# Designing a minibinder against a Bacteroidota PepSY-like protein

The target was a putative beta-lactamase-inhibitor-like, PepSY-like domain-containing protein from Bacteroidota.

Target sequence: MKKNILSLLAVASLIFSTSSCNSDDSDSPEVIVEITELPEQSRTFLETNFNGFLVNRVTKDISSIDEYYEIFINNGITIDFNQTGEWTEVDGNGQSIPTGFIDEDIVNYTSMNFPSFPIENIDKKLYGYDVDLTNNTELRFDTSGNYIGLGN

Starting binder sequence: QNLEEIEEEIKEIVKLLIDYVKNGDSDIEKIYELINKLTDLFEKLYEELKKKTSDPEFIIKVLEKAEELLEAIAKGDVEEVLKILKSQ

Computed backbone of the complex, before any changes:
């Protein structure tokens, strides 16, 4: 049995002995907030990579790790940040996205192997990045920007 | 930091988060402090696992379950947390 699976199962055995008192909690509602509520690194990210775009809306959802903050740009692009203000997803919603914040190895791989299909979405994962191209091809990269396979 | 130390820290933080959720404590800042530490530990776990196995699909599946666990914790969904832990 692989070691990491065994460790997660060991944690499960510690938890089974108790009933939950919070099983009835509902998700917190998503709320609209001002852009000034964003962490400084999020505002810097927007200034650096989306300068010249207007922000239509900022939302906050404390029940979502990856969409803790979500930014809706006037051209339909959305940007998600975690609680500390690090980006977790940039979604073109059918259009290409700016690539200046993306690991150069990822950008080079996609432009060399799929020159007609720019990056439409990038999603940060624990293993690295999932990248969607404008033709709906999904590619996986590790944290160092190395290609590790097709996604689904 | 070796794999065994990472796993022990993960177990300790998961226990703390479960206790927080079971006790009805809604200190969101403390919960996210622990979530952020746990996320960092899962990233370190990935890097150590890469050194010990050449099966990337298995490692990716483990980390996808870790992401589901983190999301369930953030929602305060103890039943989903327990379900995820049982399924592994």
């Amino acid at each position: 049995m692989k070691k990491n699976i065994l460790s997660l199962l060991a944690v499960a055995s510690l938890i089974f002995s108790t009933s939950s008192c919070n099983s009835d909690d509902s998700d917190s509602p998503e709320v609209i907030v001002e852009i000034t509520e964003l962490p400084e690194q999020s505002r810097t990210f927007l200034e650096t990579n989306f300068n010249g775009f207007l922000v239509n809306r900022v939302t906050k959802d404390i029940s979502s790790i990856d969409e803790y903050y979500e930014i809706f740009i006037n051209n339909g692009i959305t940007i998600d940040f975690n609680q500390t203000g690090e980006w977790t997803e940039v979604d073109g919603n059918g259009q290409s996205i700016p690539t200046g914040f993306i690991d150069e190895d990822i950008v080079n791989y996609t432009s060399m192997n799929f020159p007609s299909f720019p990056i439409e979405n990038i999603d940060k994962k624990l293993y690295g990045y999932d990248v969607d191209l404008t033709n709906n091809t999904e590619l996986r990269f590790d944290t160092s920007g190395n290609y590790i396979g097709l996604g689904n | 930091q070796n794999l065994e130390e990472i796993e022990e820290e993960i177990k300790e933080i998961v226990k703390l988060l479960i206790d927080y959720v079971k006790n009805g404590d809604s200190d969101i800042e403390k919960i996210y402090e622990l979530i952020n530490k746990l996320t960092d530990l899962f990233e370190k776990l990935y890097e150590e696992l890469k050194k010990k196995t050449s099966d990337p699909e298995f490692i990716i599946k483990v980390l996808e379950k870790a992401e589901e666990l983190l999301e369930a914790i953030a929602k305060g969904d103890v039943e989903e947390v327990l379900k995820i832990l049982k399924s592994q």

All structures and effects on binding described here were computed predictions, and none was measured.

## Step 1: Ile18 to Trp, Glu67 to Met

The starting binder served as the template, the design on which substitutions were made. Its Ile18, in helix 1, rested against target Ile15. Its Glu67, in helix 3, lay along target Lys125 and Leu126, forming a salt bridge with the lysine and a hydrogen bond to the leucine's backbone.

The variant was predicted to bind far worse and was dropped. It could not be placed reliably on the target. Methionine cannot replace a carboxylate's polar bonds, and tryptophan may have been too bulky, but the two effects were not separated.

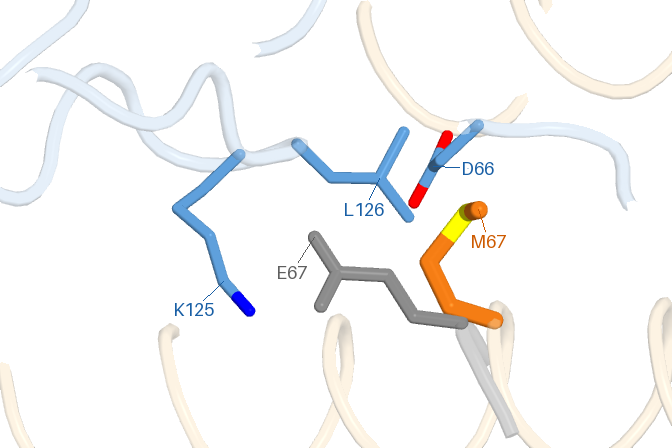
Binder Glu67 to Met, overlaid on the template's pose near target Asp66, Lys125 and Leu126, with the old side chain gray, the new one orange and target residues blue. Dashes in these pictures mark polar contacts in a single prediction; the text goes by what most predictions agree on, which may be fewer bonds.

## Step 2: Lys15 to Asn

Binder Lys15, in helix 1, had no consistent contact with the target. With asparagine there, the design was expected to bind about as well as before, and the template stood. Asn15 only grazed target Leu14, so neither side chain seemed to contribute much.

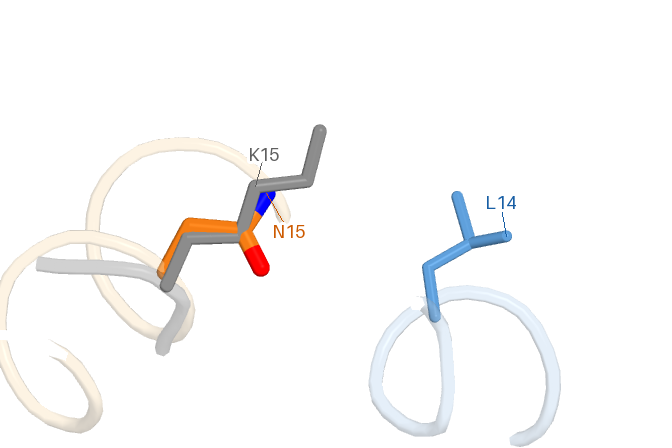
Binder Lys15 to Asn, with target Leu14.

## Step 3: Ile35 to Met

In binder helix 2, Ile35 leaned on target Ile65. Predicted binding hardly changed with methionine, which was not retained. Met35 kept the same partner, suggesting that either hydrophobic side chain could cover it. A salt bridge also appeared between binder Glu57 and target Arg140, without evident benefit.

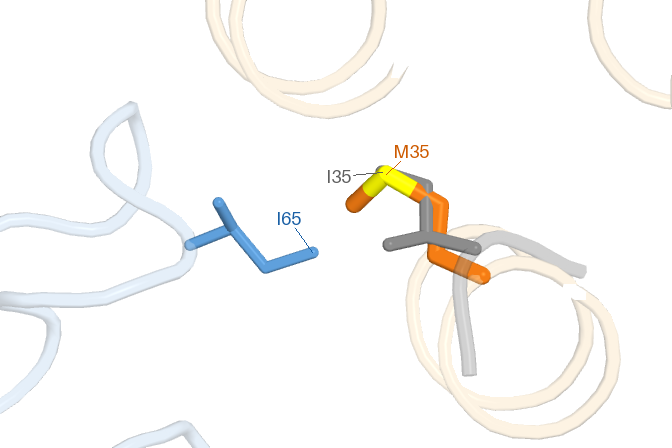
Binder Ile35 to Met, with target Ile65.

## Step 4: Ile60 to Leu, Leu63 to Val, Glu67 to Arg

All three substitutions fell in binder helix 3. Ile60 touched target Tyr127, Leu63 touched Leu126 and Tyr127, and Glu67 made its bonds to Lys125 and the Leu126 backbone.

This variant was expected to be a much weaker binder and was discarded. No dependable bound arrangement emerged. Arginine would put a positive charge beside target Lys125, and the shorter valine might leave a gap, though no single substitution could be blamed.

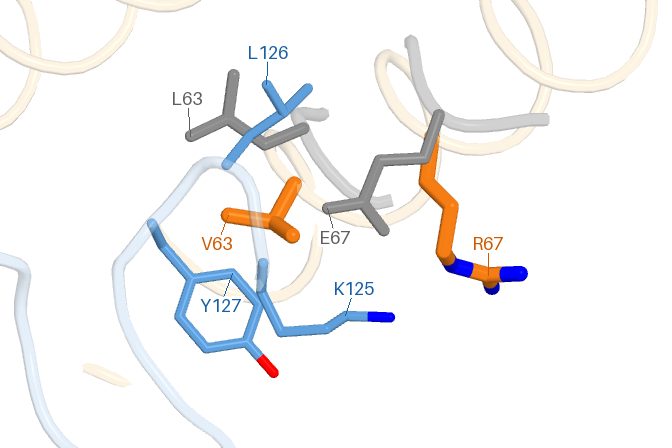
Binder Glu67 to Arg and Leu63 to Val, overlaid on the template's pose near target Lys125, Leu126 and Tyr127.

## Step 5: Val14 to Trp, Leu70 to Phe

Binder Val14, in helix 1, brushed target Val11, while Leu70, in helix 3, lightly touched target Ile65 and Leu126.

The pair was predicted to bind far worse, leaving the template unchanged. The model gave no trustworthy placement. Light contact need not mean spare room, and either aromatic ring could have crowded the interface or the binder's own core.

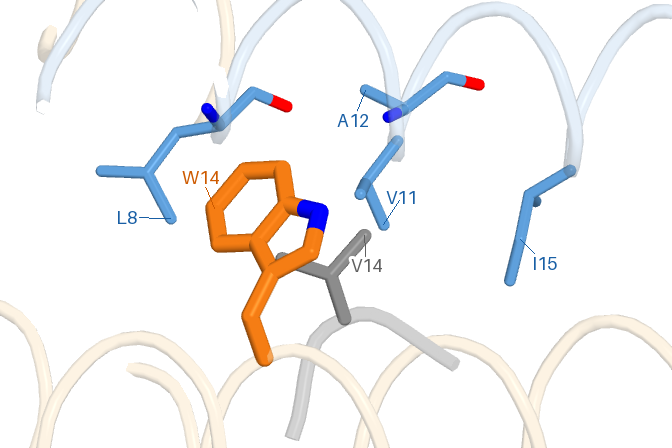
Binder Val14 to Trp, with target Leu8, Val11, Ala12 and Ile15.

## Step 6: Ile60 to Val

Binder Ile60, which sat against target Tyr127, was shortened by one carbon. The prediction was essentially unchanged, and the template kept isoleucine. Val60 still reached Tyr127, so the extra carbon appeared dispensable.

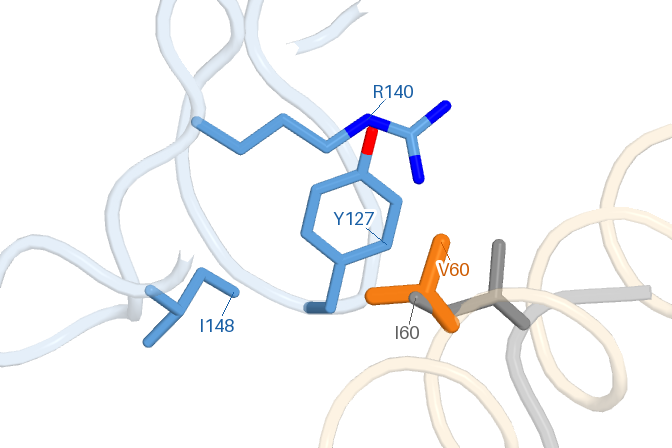
Binder Ile60 to Val, with target Tyr127, Arg140 and Ile148.

## Step 7: Glu64 to Lys

Glu64, in binder helix 3, formed a salt bridge with target Arg140. The variant with the reversed charge was predicted to bind about equally well and was not adopted.

Lys64 lay against target Tyr127, with its positive charge close to Arg140. Meanwhile, binder Glu57 took up a salt bridge with that arginine. The new contacts may have offset the repulsion.

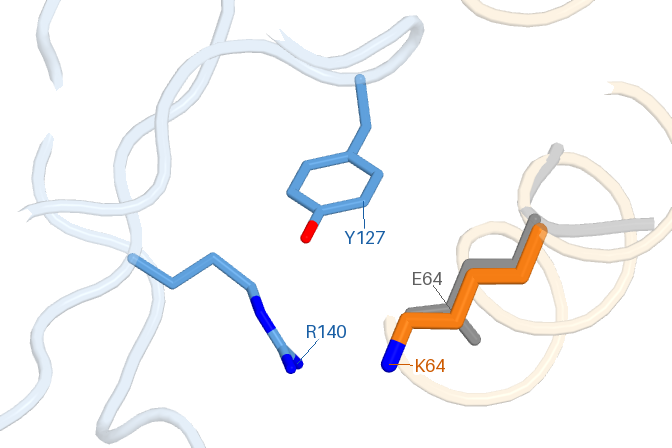
Binder Glu64 to Lys, with target Tyr127 and Arg140.

## Step 8: Glu79 to Asn

Binder Glu79, in helix 4, made glancing contact with target Ser23. Asparagine left predicted binding much the same, and the template stayed. Asn79 only skimmed target Asn22 and Ser23, as might be expected at a peripheral position.

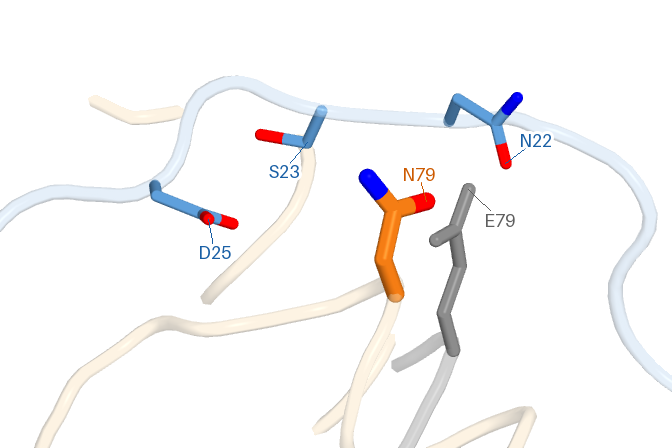
Binder Glu79 to Asn, with target Asn22, Ser23 and Asp25.

## Step 9: Tyr32 to Trp

Tyr32, in binder helix 2, nestled among target Ile62, Ile65, Tyr68 and Gln83, and hydrogen-bonded to the backbone of Ile62 and Ser64.

Tryptophan was expected to make a weaker binder and was rejected. Trp32 touched target Ser64, Ile65, Tyr68 and Gln83 and kept the bond to Ile62, but lost the one to Ser64. Binder Ile28, Ile35 and Val62 also lost contact with target Ile62, Ile65 and Ile5, respectively. The larger ring probably fitted less well, and its NH cannot both donate and accept hydrogen bonds as a hydroxyl can.

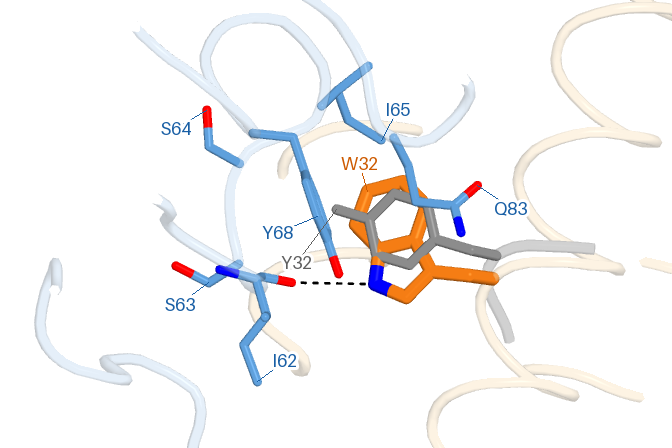
Binder Tyr32 to Trp, with target Ile62, Ser64, Ile65, Tyr68 and Gln83.

## Step 10: Glu7 to Asp, Tyr32 to Trp

The same substitution at binder Tyr32 was combined with one at Glu7, in helix 1, which just reached target Asn4.

Again the design was predicted to bind worse and was set aside. Asp7 made only faint contact with target Asn4 and Ser7. Trp32 behaved as before, and binder Ile28 and Val62 again lost their partners. Given step 9, tryptophan was the likely cause.

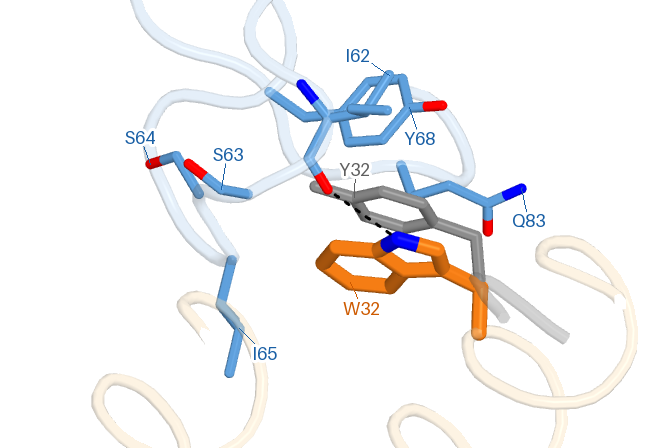
Binder Tyr32 to Trp in the double variant, with target Ile62, Ser64, Ile65, Tyr68 and Gln83.

## Step 11: Pro56 to Met

Pro56, in binder helix 3, had no regular partner on the target. The methionine variant was expected to be a stronger binder and became the template.

Met56 lightly touched target Ile148, while binder Val62 lost contact with target Ile5. These contacts hardly explained the gain. A longer hydrophobic side chain may have helped, as may freeing the backbone from proline's ring.

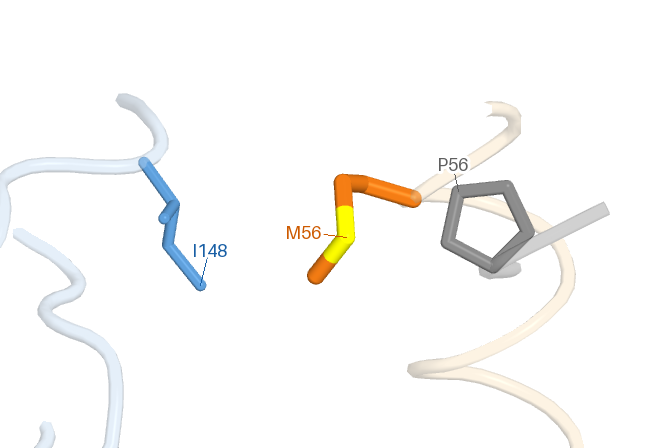
Binder Pro56 to Met, with target Ile148.

## Step 12: Tyr32 to Lys, Ile60 to Val

In the new template, binder Tyr32 held its earlier contacts, and Ile60 touched both target Tyr127 and Arg140.

The variant was predicted to bind much worse and went no further. Val60 kept both partners, but Lys32 merely grazed target Gln83. The binder shifted, and its Ile28, Asn36 and Phe42 parted from target Ile62, Gln83 and Leu126, respectively. Binder Met56 and Glu67 gained close contact with target Ile148 and Lys125, but Glu64 approached the like-charged target Asp130. Since valine had been harmless in step 6, losing the tyrosine's ring and hydroxyl was the likelier cause.

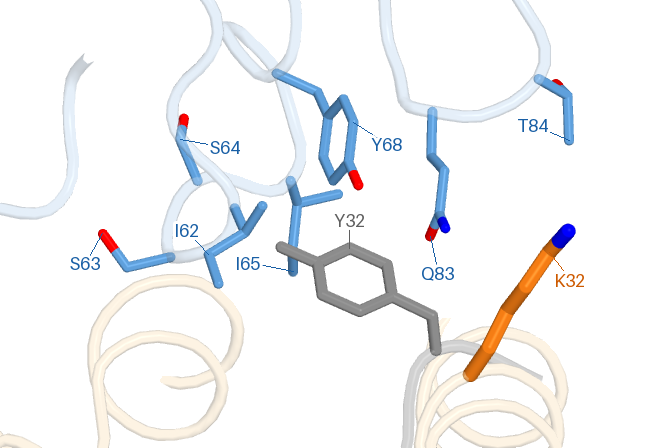
Binder Tyr32 to Lys, with target Ile62, Ser64, Ile65, Tyr68, Gln83 and Thr84.

## Step 13: Tyr32 to Ile, Leu63 to Phe

Binder Tyr32 occupied its site by target Ile62 and Tyr68, while Leu63 covered target Leu126 and Tyr127.

A far weaker binder was expected from this pair, so the template remained. Its position on the target was left uncertain. Isoleucine offers no side-chain hydrogen bonds, and phenylalanine may have overfilled the leucine's space, but neither was tested alone.

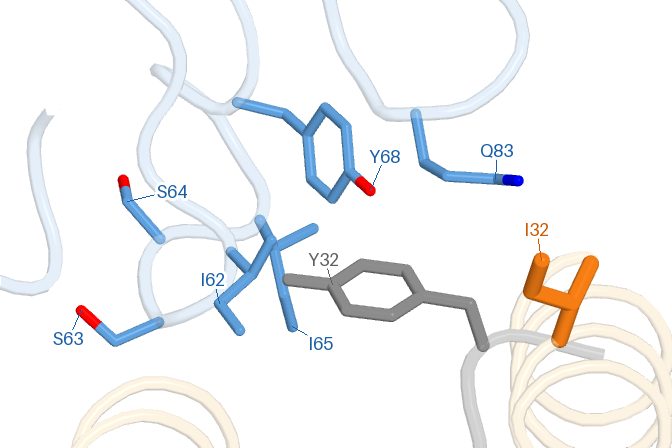
Binder Tyr32 to Ile, overlaid on the template's pose near target Ile62, Ser64, Ile65, Tyr68 and Gln83.

## Step 14: Phe58 to Tyr, Ile60 to Val

Binder Phe58, in helix 3, had touched target Lys2 and Ile5 at the start but had no stable contact in this template. Ile60 lay against target Tyr127 and Arg140.

This design was predicted to bind better, and both substitutions were carried forward. Tyr58 met target Lys2 and Ile5 and hydrogen-bonded to the Lys2 backbone, while Val60 kept only Tyr127. The binder shifted, settling its Lys11, Met56 and Glu67 against target Val11, Ile148 and Lys125, respectively. The added hydroxyl plausibly helped, since valine alone had been neutral earlier, but its effect was not isolated.

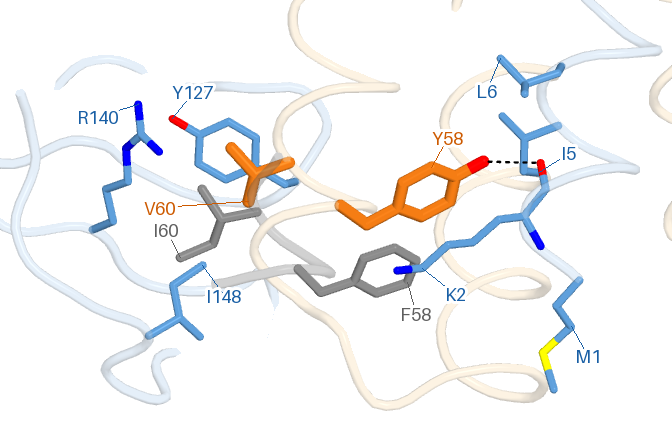
Binder Phe58 to Tyr and Ile60 to Val, with target Lys2, Ile5, Tyr127, Arg140 and Ile148.

## Step 15: Glu7 to Ile, Tyr32 to His, Leu82 to Glu

Binder Glu7 now rested on target Leu8, and Tyr32 retained both backbone hydrogen bonds. Leu82, in helix 4, lay against target Phe16.

Predicted binding was far worse, and the variant was abandoned. Ile7 touched target Asn4 and Leu8. His32 contacted target Tyr68 and hydrogen-bonded to Gln83 but made neither backbone bond, and Glu82 had no lasting partner. Binder Ile28, Asn36 and Tyr46 lost contact with target Ile62, Gln83 and Thr143, respectively. Binder Val60 reached target Arg140, and Glu64 neared target Asp130. The shorter ring at 32 and the charge at a hydrophobic contact were both plausible causes.

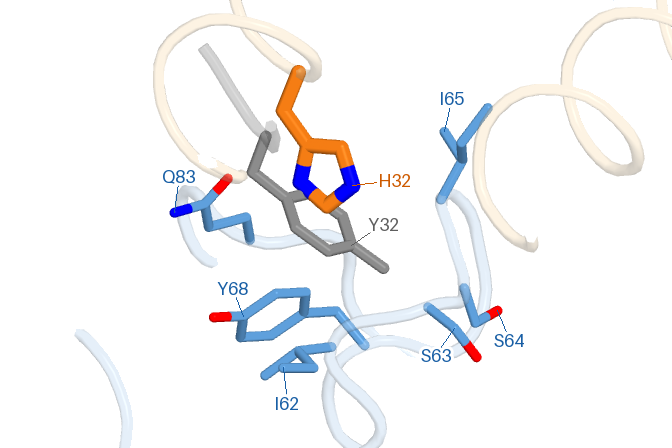
Binder Tyr32 to His, with target Ile62, Ser64, Ile65, Tyr68 and Gln83.

## Step 16: Glu7 to Ile, Ile31 to Lys, Glu71 to Lys

Binder Glu7 touched target Leu8. Ile31, in helix 2, had no steady partner, and Glu71, in helix 3, brushed target Ile65.

The result was expected to be a stronger binder, and all three substitutions entered the template. Ile7 lay against target Ile5 and Leu8, while Lys31 stayed out of the interface. Lys71 ran along target Ile65 and formed a salt bridge with Asp66. Binder Lys75 gained a backbone hydrogen bond with target Ser63, although binder Lys11, Tyr32 and Leu85 lost contact with target Val11, Ile65 and Ala12, respectively.

Isoleucine suited its hydrophobic neighbors and lysine its acidic one, but the credit could not be divided. The result also suggested that Ile7 had not been the main problem in step 15.

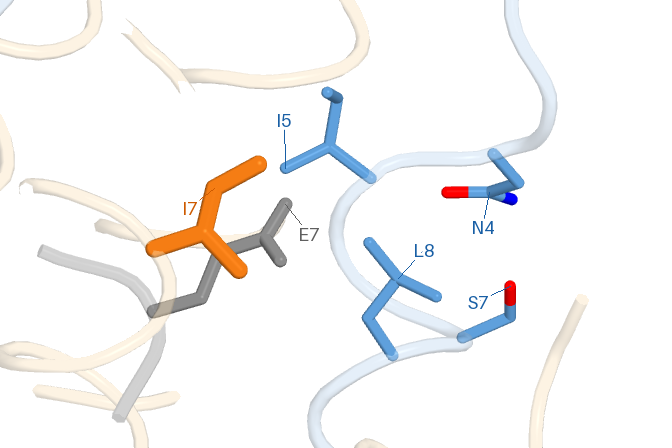
Binder Glu7 to Ile, with target Asn4, Ile5, Ser7 and Leu8.

## What the predictions favored

The design from step 16 was the best overall. It carried Ile7, Lys31, Met56, Tyr58, Val60 and Lys71, had a confidently modelled interface, and was predicted to bind far better than the starting design.

Final binder sequence: QNLEEIIEEIKEIVKLLIDYVKNGDSDIEKKYELINKLTDLFEKLYEELKKKTSDMEYIVKVLEKAEELLKAIAKGDVEEVLKILKSQ

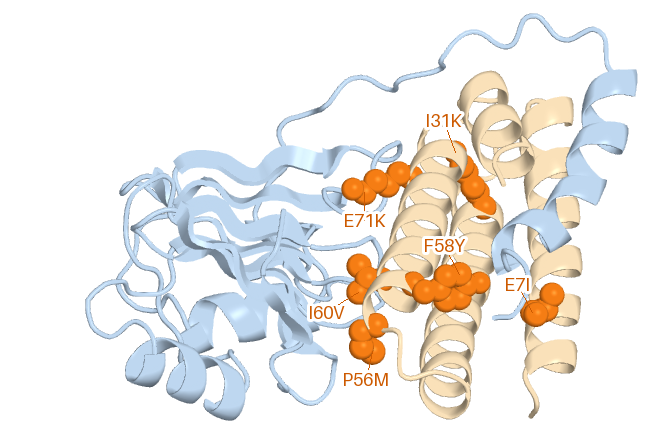
The final complex, with the target pale blue, the binder pale orange and side chains that differ from the start as orange spheres.

The predictions favored tyrosine at binder position 32, with its ring among target Ile62, Tyr68 and Gln83 and a hydrogen bond to the Ile62 backbone. Every variant that replaced it was predicted to bind worse, though only tryptophan was tried alone. Nearby, the final binder covered target Ile62 and Ile65 with hydrophobic Ile28, Ile35 and Leu70, bonded to Gln83 through Asn36, and met Asp66 with a positive charge at 71.

Around target Lys125, Leu126 and Tyr127, the favored binder offered aromatic Phe42 and Tyr46, modest aliphatic side chains at 60 and 63, and glutamate at 67. Methionine at 56 reached target Ile148, while the charge at 64 appeared negotiable. The target's N-terminal helix was met by hydrophobic residues at binder positions 7, 18, 82 and 85, with Tyr58 bonding to the backbone just before it. Those pairings varied between models and were less certain.

Above all, the predictions argued against replacing binder Tyr32. On the weaker evidence of combined substitutions, they also discouraged removing the acid at 67, resizing Leu63, putting a charge at 82, and introducing bulky aromatics at 14, 18 or 70.